# Designing a minibinder against an Acinetobacter DUF7710 domain-containing protein

Target sequence: MNSHNSIFIFKAENAALTSAVFSSFESMCDWIQKYYLSGMVIEYPLDVSSYDWAVENGYFARKSPIDSAPIFIASFVSAYQKQWHFKHGEILEEITEENQQ

Starting binder: MSSKEILKEGYERLKKEVEEAGKEEAVKIAKEVAEELKEHEDKELEDLMKAVLRQIEEDGKRMSSLMTKDIILNRMSAVILEAINQ

Modelled complex:
Amino acid sequence: MNSHNSIFIFKAENAALTSAVFSSFESMCDWIQKYYLSGMVIEYPLDVSSYDWAVENGYFARKSPIDSAPIFIASFVSAYQKQWHFKHGEILEEITEENQQ
Amino acid sequence: MSSKEILKEGYERLKKEVEEAGKEEAVKIAKEVAEELKEHEDKELEDLMKAVLRQIEEDGKRMSSLMTKDIILNRMSAVILEAINQ
């Protein structure tokens, strides 16, 4: 996550809320594997919003006033955040190119 | 049909397509929702959907199909909830 520490947040398949936060991907994977869980993991930068992180890193460019509307900011997630899908403890998706540094 | 119903219907369509491959289909559904919002004179919601779509199209080469679908669903859900709470 560039100049910010990374955290990993888990949301179970078909759940409305997230249920786990880990500071390492390995720990998150171990927990998911332990209980054969299904859901999605997204990497977030610590202490900065996804929106502000994307803007400051050039991953999102504001082009109109609606790009700064409260609901747009509050619900923002970037494709530059790594994301993994798990099914019964196993990953279904590959890490994005942003992960290959 | 109200703007809230248009958004909710689009979300349900996309959610039912969970097992389909192809980020192109997810983007197509979201574009259809934006076009329907245009016809219902809800400029703020139309603009919000367009901003979401623009962000996703610019990012799309970096996304898998599942990631694209999940991002659209999450963003549409947030917009629906905001519209309902007005």

The structures and binding effects described here, however plausible, are predictions rather than measurements.

## M63Y and E82P

What do the binder changes M63Y and E82P do to binding? They are predicted to impair it, so the starting design remains the baseline. Binder M63 rests against target A79, and binder E82 against target I71, but the mutant cannot be placed reliably. Proline may disrupt helix 4, or tyrosine may crowd the loop's contact.

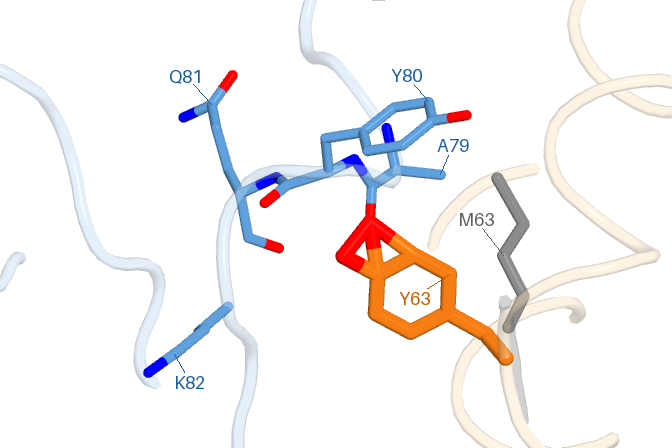
M63Y near target A79, Y80, Q81 and K82, with the old side chain gray, the new one orange and target residues blue. The close-ups each come from a single predicted structure, whose polar contacts are dashed; a bond that most other predictions lack is treated as absent in the text.

## R54N and Q55G

Do R54N and Q55G strengthen or weaken the complex? They weaken it in the model, leaving its arrangement uncertain. In helix 3, binder R54 forms a salt bridge with target D67, while binder Q55 lies against target F60 and F76 and hydrogen-bonds to the V77 backbone. Asparagine lacks arginine's reach and charge, and glycine has no side chain to offer.

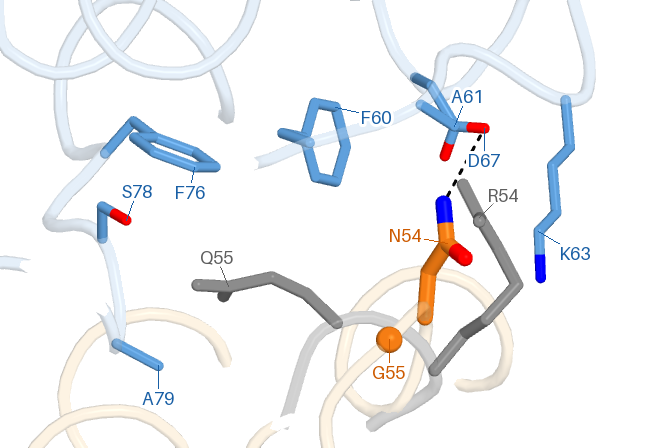
R54N and Q55G near target F60, K63, D67 and F76.

## L66N and M67N

Do L66N and M67N give stronger binding than the baseline? No, predicted binding is about the same, and neither is kept. In helix 4, binder position 66 goes from resting on target H85 to brushing H85 and E94. Binder N67 preserves methionine's contact with target Q83 and adds a hydrogen bond, which may offset the looser fit.

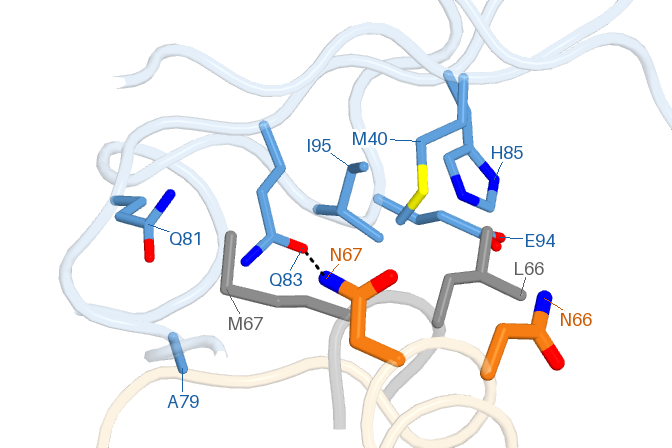
L66N and M67N near target M40, Q83, H85 and E94.

## E58L and V79Q

Are E58L and V79Q favourable or unfavourable for binding? Unfavourable, by prediction, with no dependable docking. Leucine cannot replace the salt bridge from binder E58 to target K63, and glutamine puts a polar group where binder V79 grazes the hydrophobic target I71. Either could be responsible.

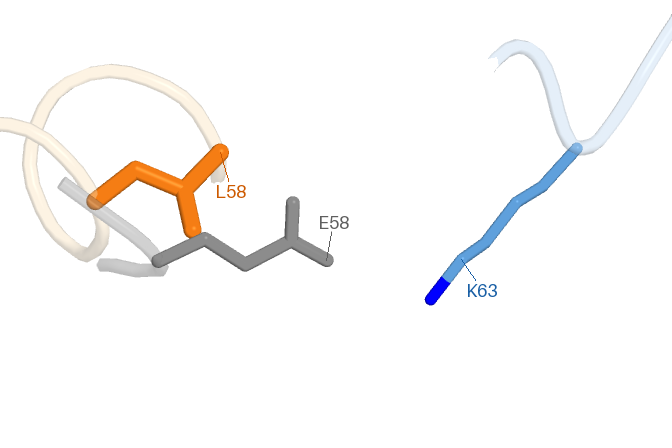
E58L beside target K63, with the mutant overlaid on the baseline's pose.

## R54K and R75K

How do R54K and R75K affect binding? They are expected to impair it, and the binder's position becomes uncertain. Binder R54 pairs with target D67, while binder R75 lies across target F72, S75 and F76, hydrogen-bonding to S75 and the F72 backbone. Lysine keeps the charge, so arginine's flat, hydrogen-bonding guanidinium group probably matters at one or both sites.

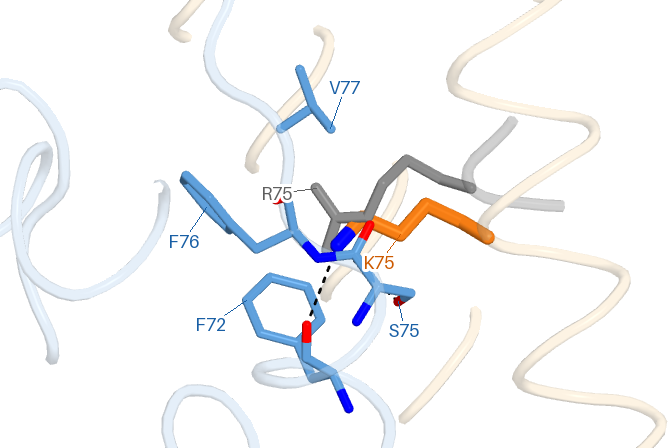
R75K near target F72, S75, F76 and V77.

## E44Y and L66K

Is the complex stronger or weaker with E44Y and L66K? Much stronger in the model, and this mutant becomes the baseline. Binder E44 only skims target I66, whereas tyrosine covers both I66 and A69, plausibly burying hydrophobic surface. Binder position 66 shifts from target H85 to M40, which lysine's long hydrocarbon stem can lie against. The two contributions cannot be separated.

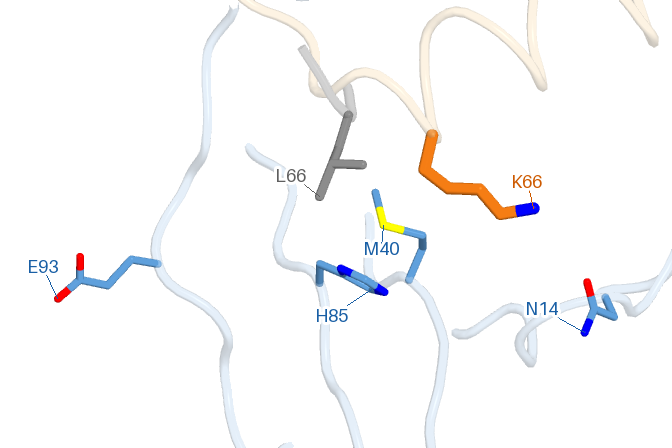
L66K near target N14, M40, H85 and E93.

## S64Y and V79R

Does binding improve on the baseline with S64Y and V79R? No, it is predicted to weaken greatly, with no trustworthy pose. Binder S64 is a small loop residue just reaching target Q83 and I95, and binder V79 now sits against target I71. Tyrosine may be too bulky, and arginine brings charge to a hydrophobic contact.

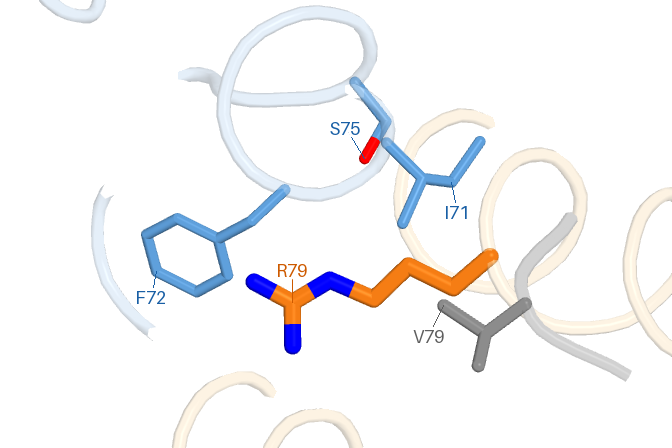
V79R near target I71, F72 and S75, with the mutant overlaid on the baseline's pose.

## V79A and E82D

Do V79A and E82D favour binding or disfavour it? They favour it, by prediction, and both enter the baseline. The local contacts hardly explain why: alanine loosens the contact with target I71, and aspartate retains it. Elsewhere, binder K61 gains backbone hydrogen bonds with target E97 and E98, and binder E24 no longer sits near the like-charged target E97, so a shift in fit may help.

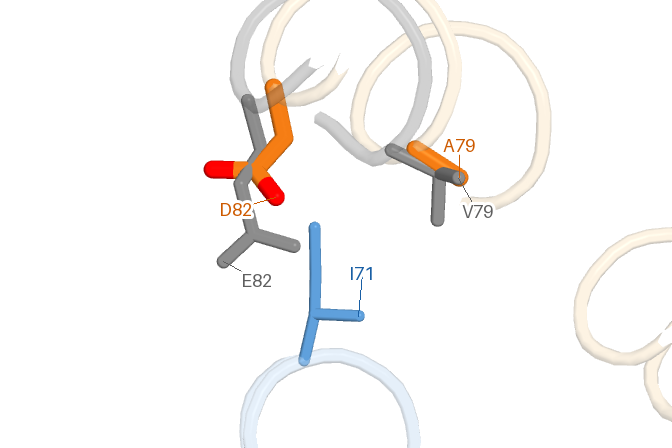
V79A and E82D beside target I71.

## S64E and K66D

What happens to binding with S64E and K66D? The model shows it severely impaired. Binder S64 lies against target E94, but glutamate holds no lasting contact. Binder D66 loses lysine's hold on target M40 and only brushes Q83 and H85. Added negative charge is probably unwelcome near this acidic stretch of the target.

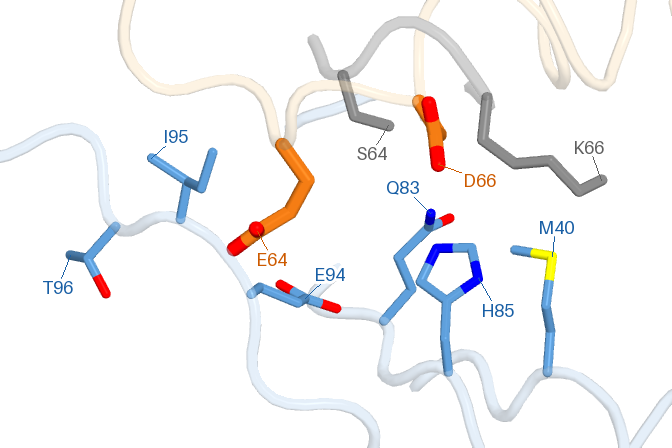
S64E and K66D near target M40, Q83, H85 and E94.

## D47E and A79I

Do D47E and A79I tighten or loosen the complex? They are predicted to tighten it, giving a new baseline. Binder E47 touches target I66, as aspartate did, while binder I79 restores a full contact with target I71. Better hydrophobic packing is a reasonable explanation, though the longer glutamate may contribute.

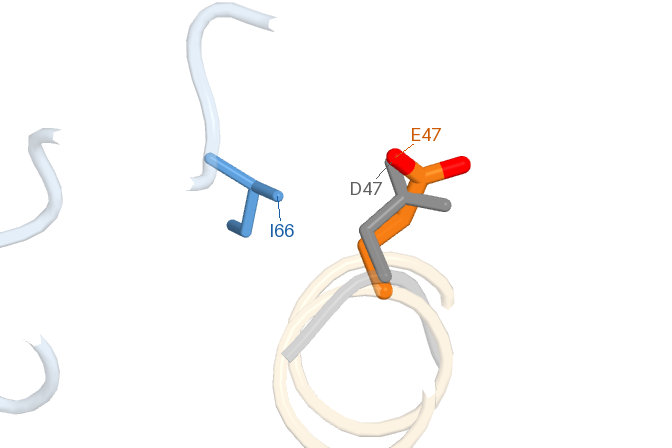
D47E beside target I66.

## M67A and R75Q

Do M67A and R75Q bring stronger binding than the baseline? No, modelled binding weakens. Binder A67 still meets target A79 but falls short of Q83. Binder Q75 keeps the hydrogen bond to the target F72 backbone, yet loses those to S75 and the contact with F76. Both replacements seem too short to do the whole job.

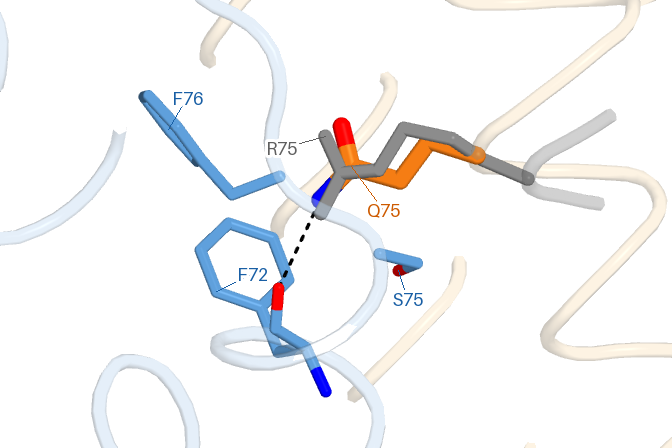
R75Q near target F72, S75 and F76.

## A51S and K61E

Are A51S and K61E helpful or harmful to binding? Harmful, according to the prediction. Binder S51 stays against target F72 and adds a hydrogen bond to D67. However, binder E61 loses lysine's contacts with target E97 and E98, and the salt bridge from binder R62 to target E98 disappears. Repulsion among the glutamates is a likely cause.

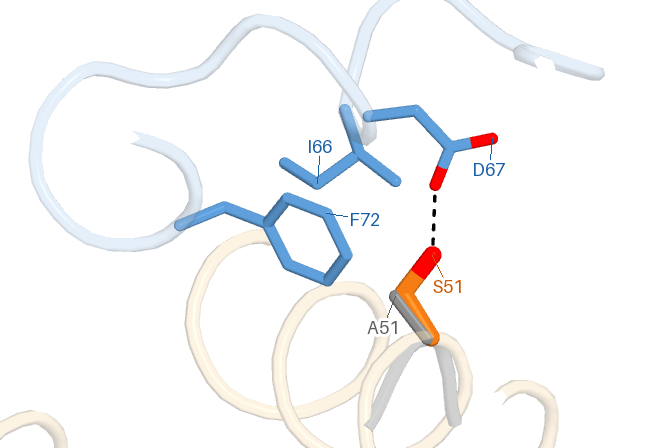
A51S near target I66, D67 and F72.

## R75M and I79V

What do R75M and I79V do to binding? They are predicted to impair it greatly. Binder M75 still covers target F72, S75 and F76, but without arginine's hydrogen bonds, and binder V79 keeps touching target I71. Binder K61 also lets go of target E97 and E98. Covering the surface at position 75 is apparently not enough, although the smaller valine may share the blame.

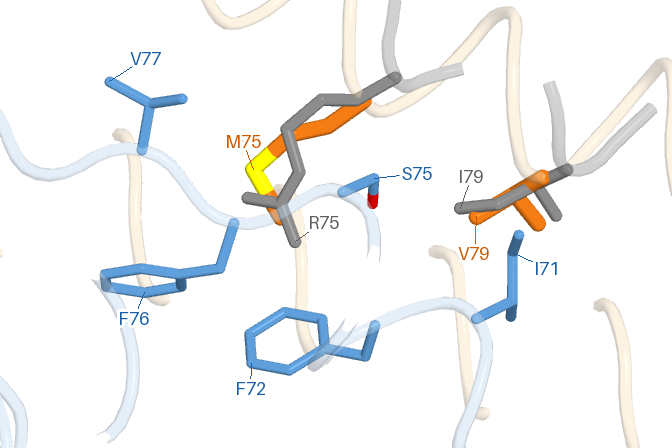
R75M and I79V near target I71, F72, S75 and F76.

## K66M and R75N

Do K66M and R75N strengthen or weaken the complex? They weaken it sharply in the model. Binder M66 extends its contacts from target M40 to W84 and H85, but binder N75 forms no hydrogen bonds to the target and scarcely reaches S75, F76 and V77. Losing arginine is the likelier cause, given the other mutants at 75.

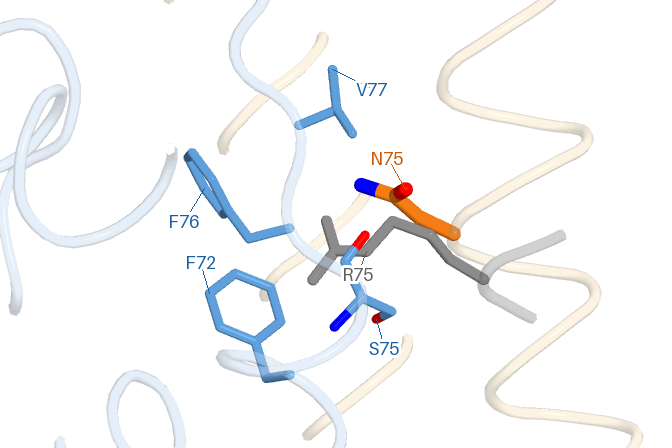
R75N near target F72, S75, F76 and V77.

## R54M and S65W

Is binding stronger than the baseline with R54M and S65W? No, it is expected to be weaker. Binder M54 just grazes target K63, giving up the D67 salt bridge, the A61 backbone hydrogen bond and the F60 contact. Those probably outweigh any relief from removing a positive charge beside K63. Binder S65 skims target I95, whereas tryptophan finds no stable partner.

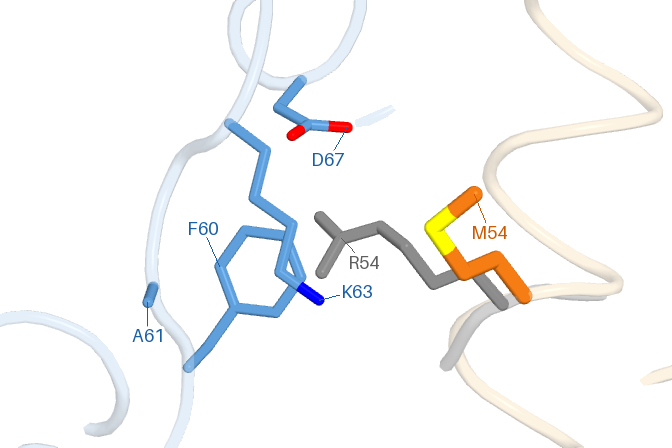
R54M near target F60, A61, K63 and D67.

## L48W and M67E

Are L48W and M67E favourable or unfavourable? They are predicted to be strongly unfavourable, with no credible placement on the target. Binder L48 fits against target I66 and I71, where tryptophan may be too large. Glutamate also introduces charge where binder M67 meets target A79 and Q83.

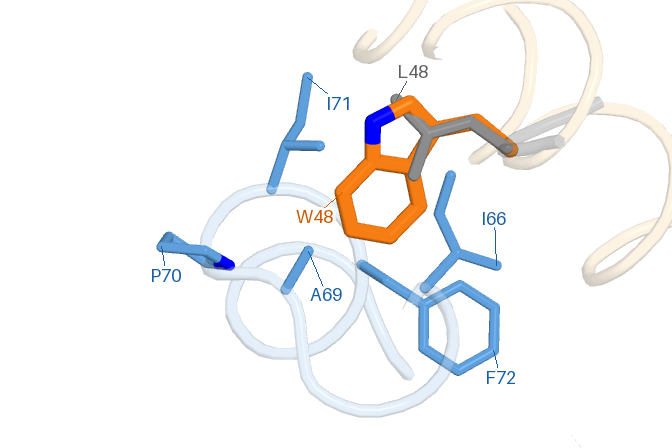
L48W near target I66, A69, P70, I71 and F72.

## S64H and A78F

What effect do S64H and A78F have on binding? They impair it greatly in the model. Binder H64 trades serine's hydrogen bond with target E94 for one with E93 and a contact with I95. Binder F78 presses on target I71 and S75, where alanine hardly reached I71. Meanwhile, binder Y44, V52 and R54 lose target A69, F72 and F60 respectively, suggesting that the added bulk displaces helix 3.

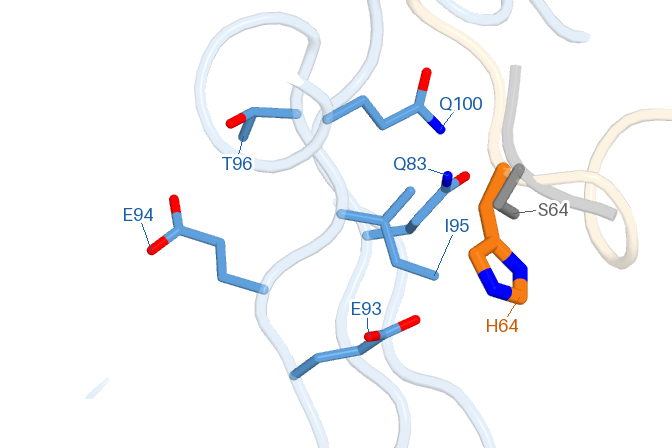
S64H near target Q83, E93, E94 and I95.

## What this target wants from a binder

The best design carries E44Y, D47E, L66K, V79I and E82D. It is predicted to bind far better than the start, with a confidently modelled interface.

Final binder: MSSKEILKEGYERLKKEVEEAGKEEAVKIAKEVAEELKEHEDKYLEELMKAVLRQIEEDGKRMSSKMTKDIILNRMSAIILDAINQ

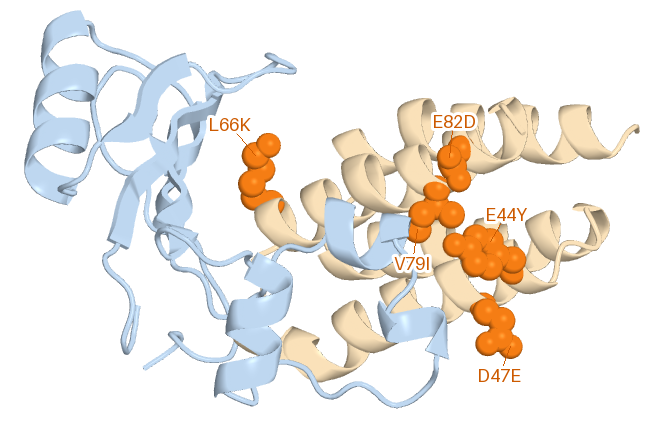
The final complex, with the target pale blue, the binder pale orange and side chains that differ from the start as orange spheres.

The predictions favour hydrophobic cover for target I66, A69, I71 and F72, supplied by binder Y44, L48, A51, V52 and I79, with E47 and D82 alongside. They favour arginine at binder positions 54 and 75, where packing and hydrogen bonding come together: every mutant replacing either fares worse. Binder Q55 bonds to the target V77 backbone, and binder E58 pairs with target K63. Toward the target's acidic end, the predictions favour positive binder residues at 61 and 62 and a small serine at 64, with long side chains at 66 and 67 reaching target M40 and Q83.

They disfavour acids at binder positions 61, 64, 66 and 67, bulky rings at 48, 64 and 78, and long polar side chains at 79. Since every change is tested with a partner, these preferences remain inferences.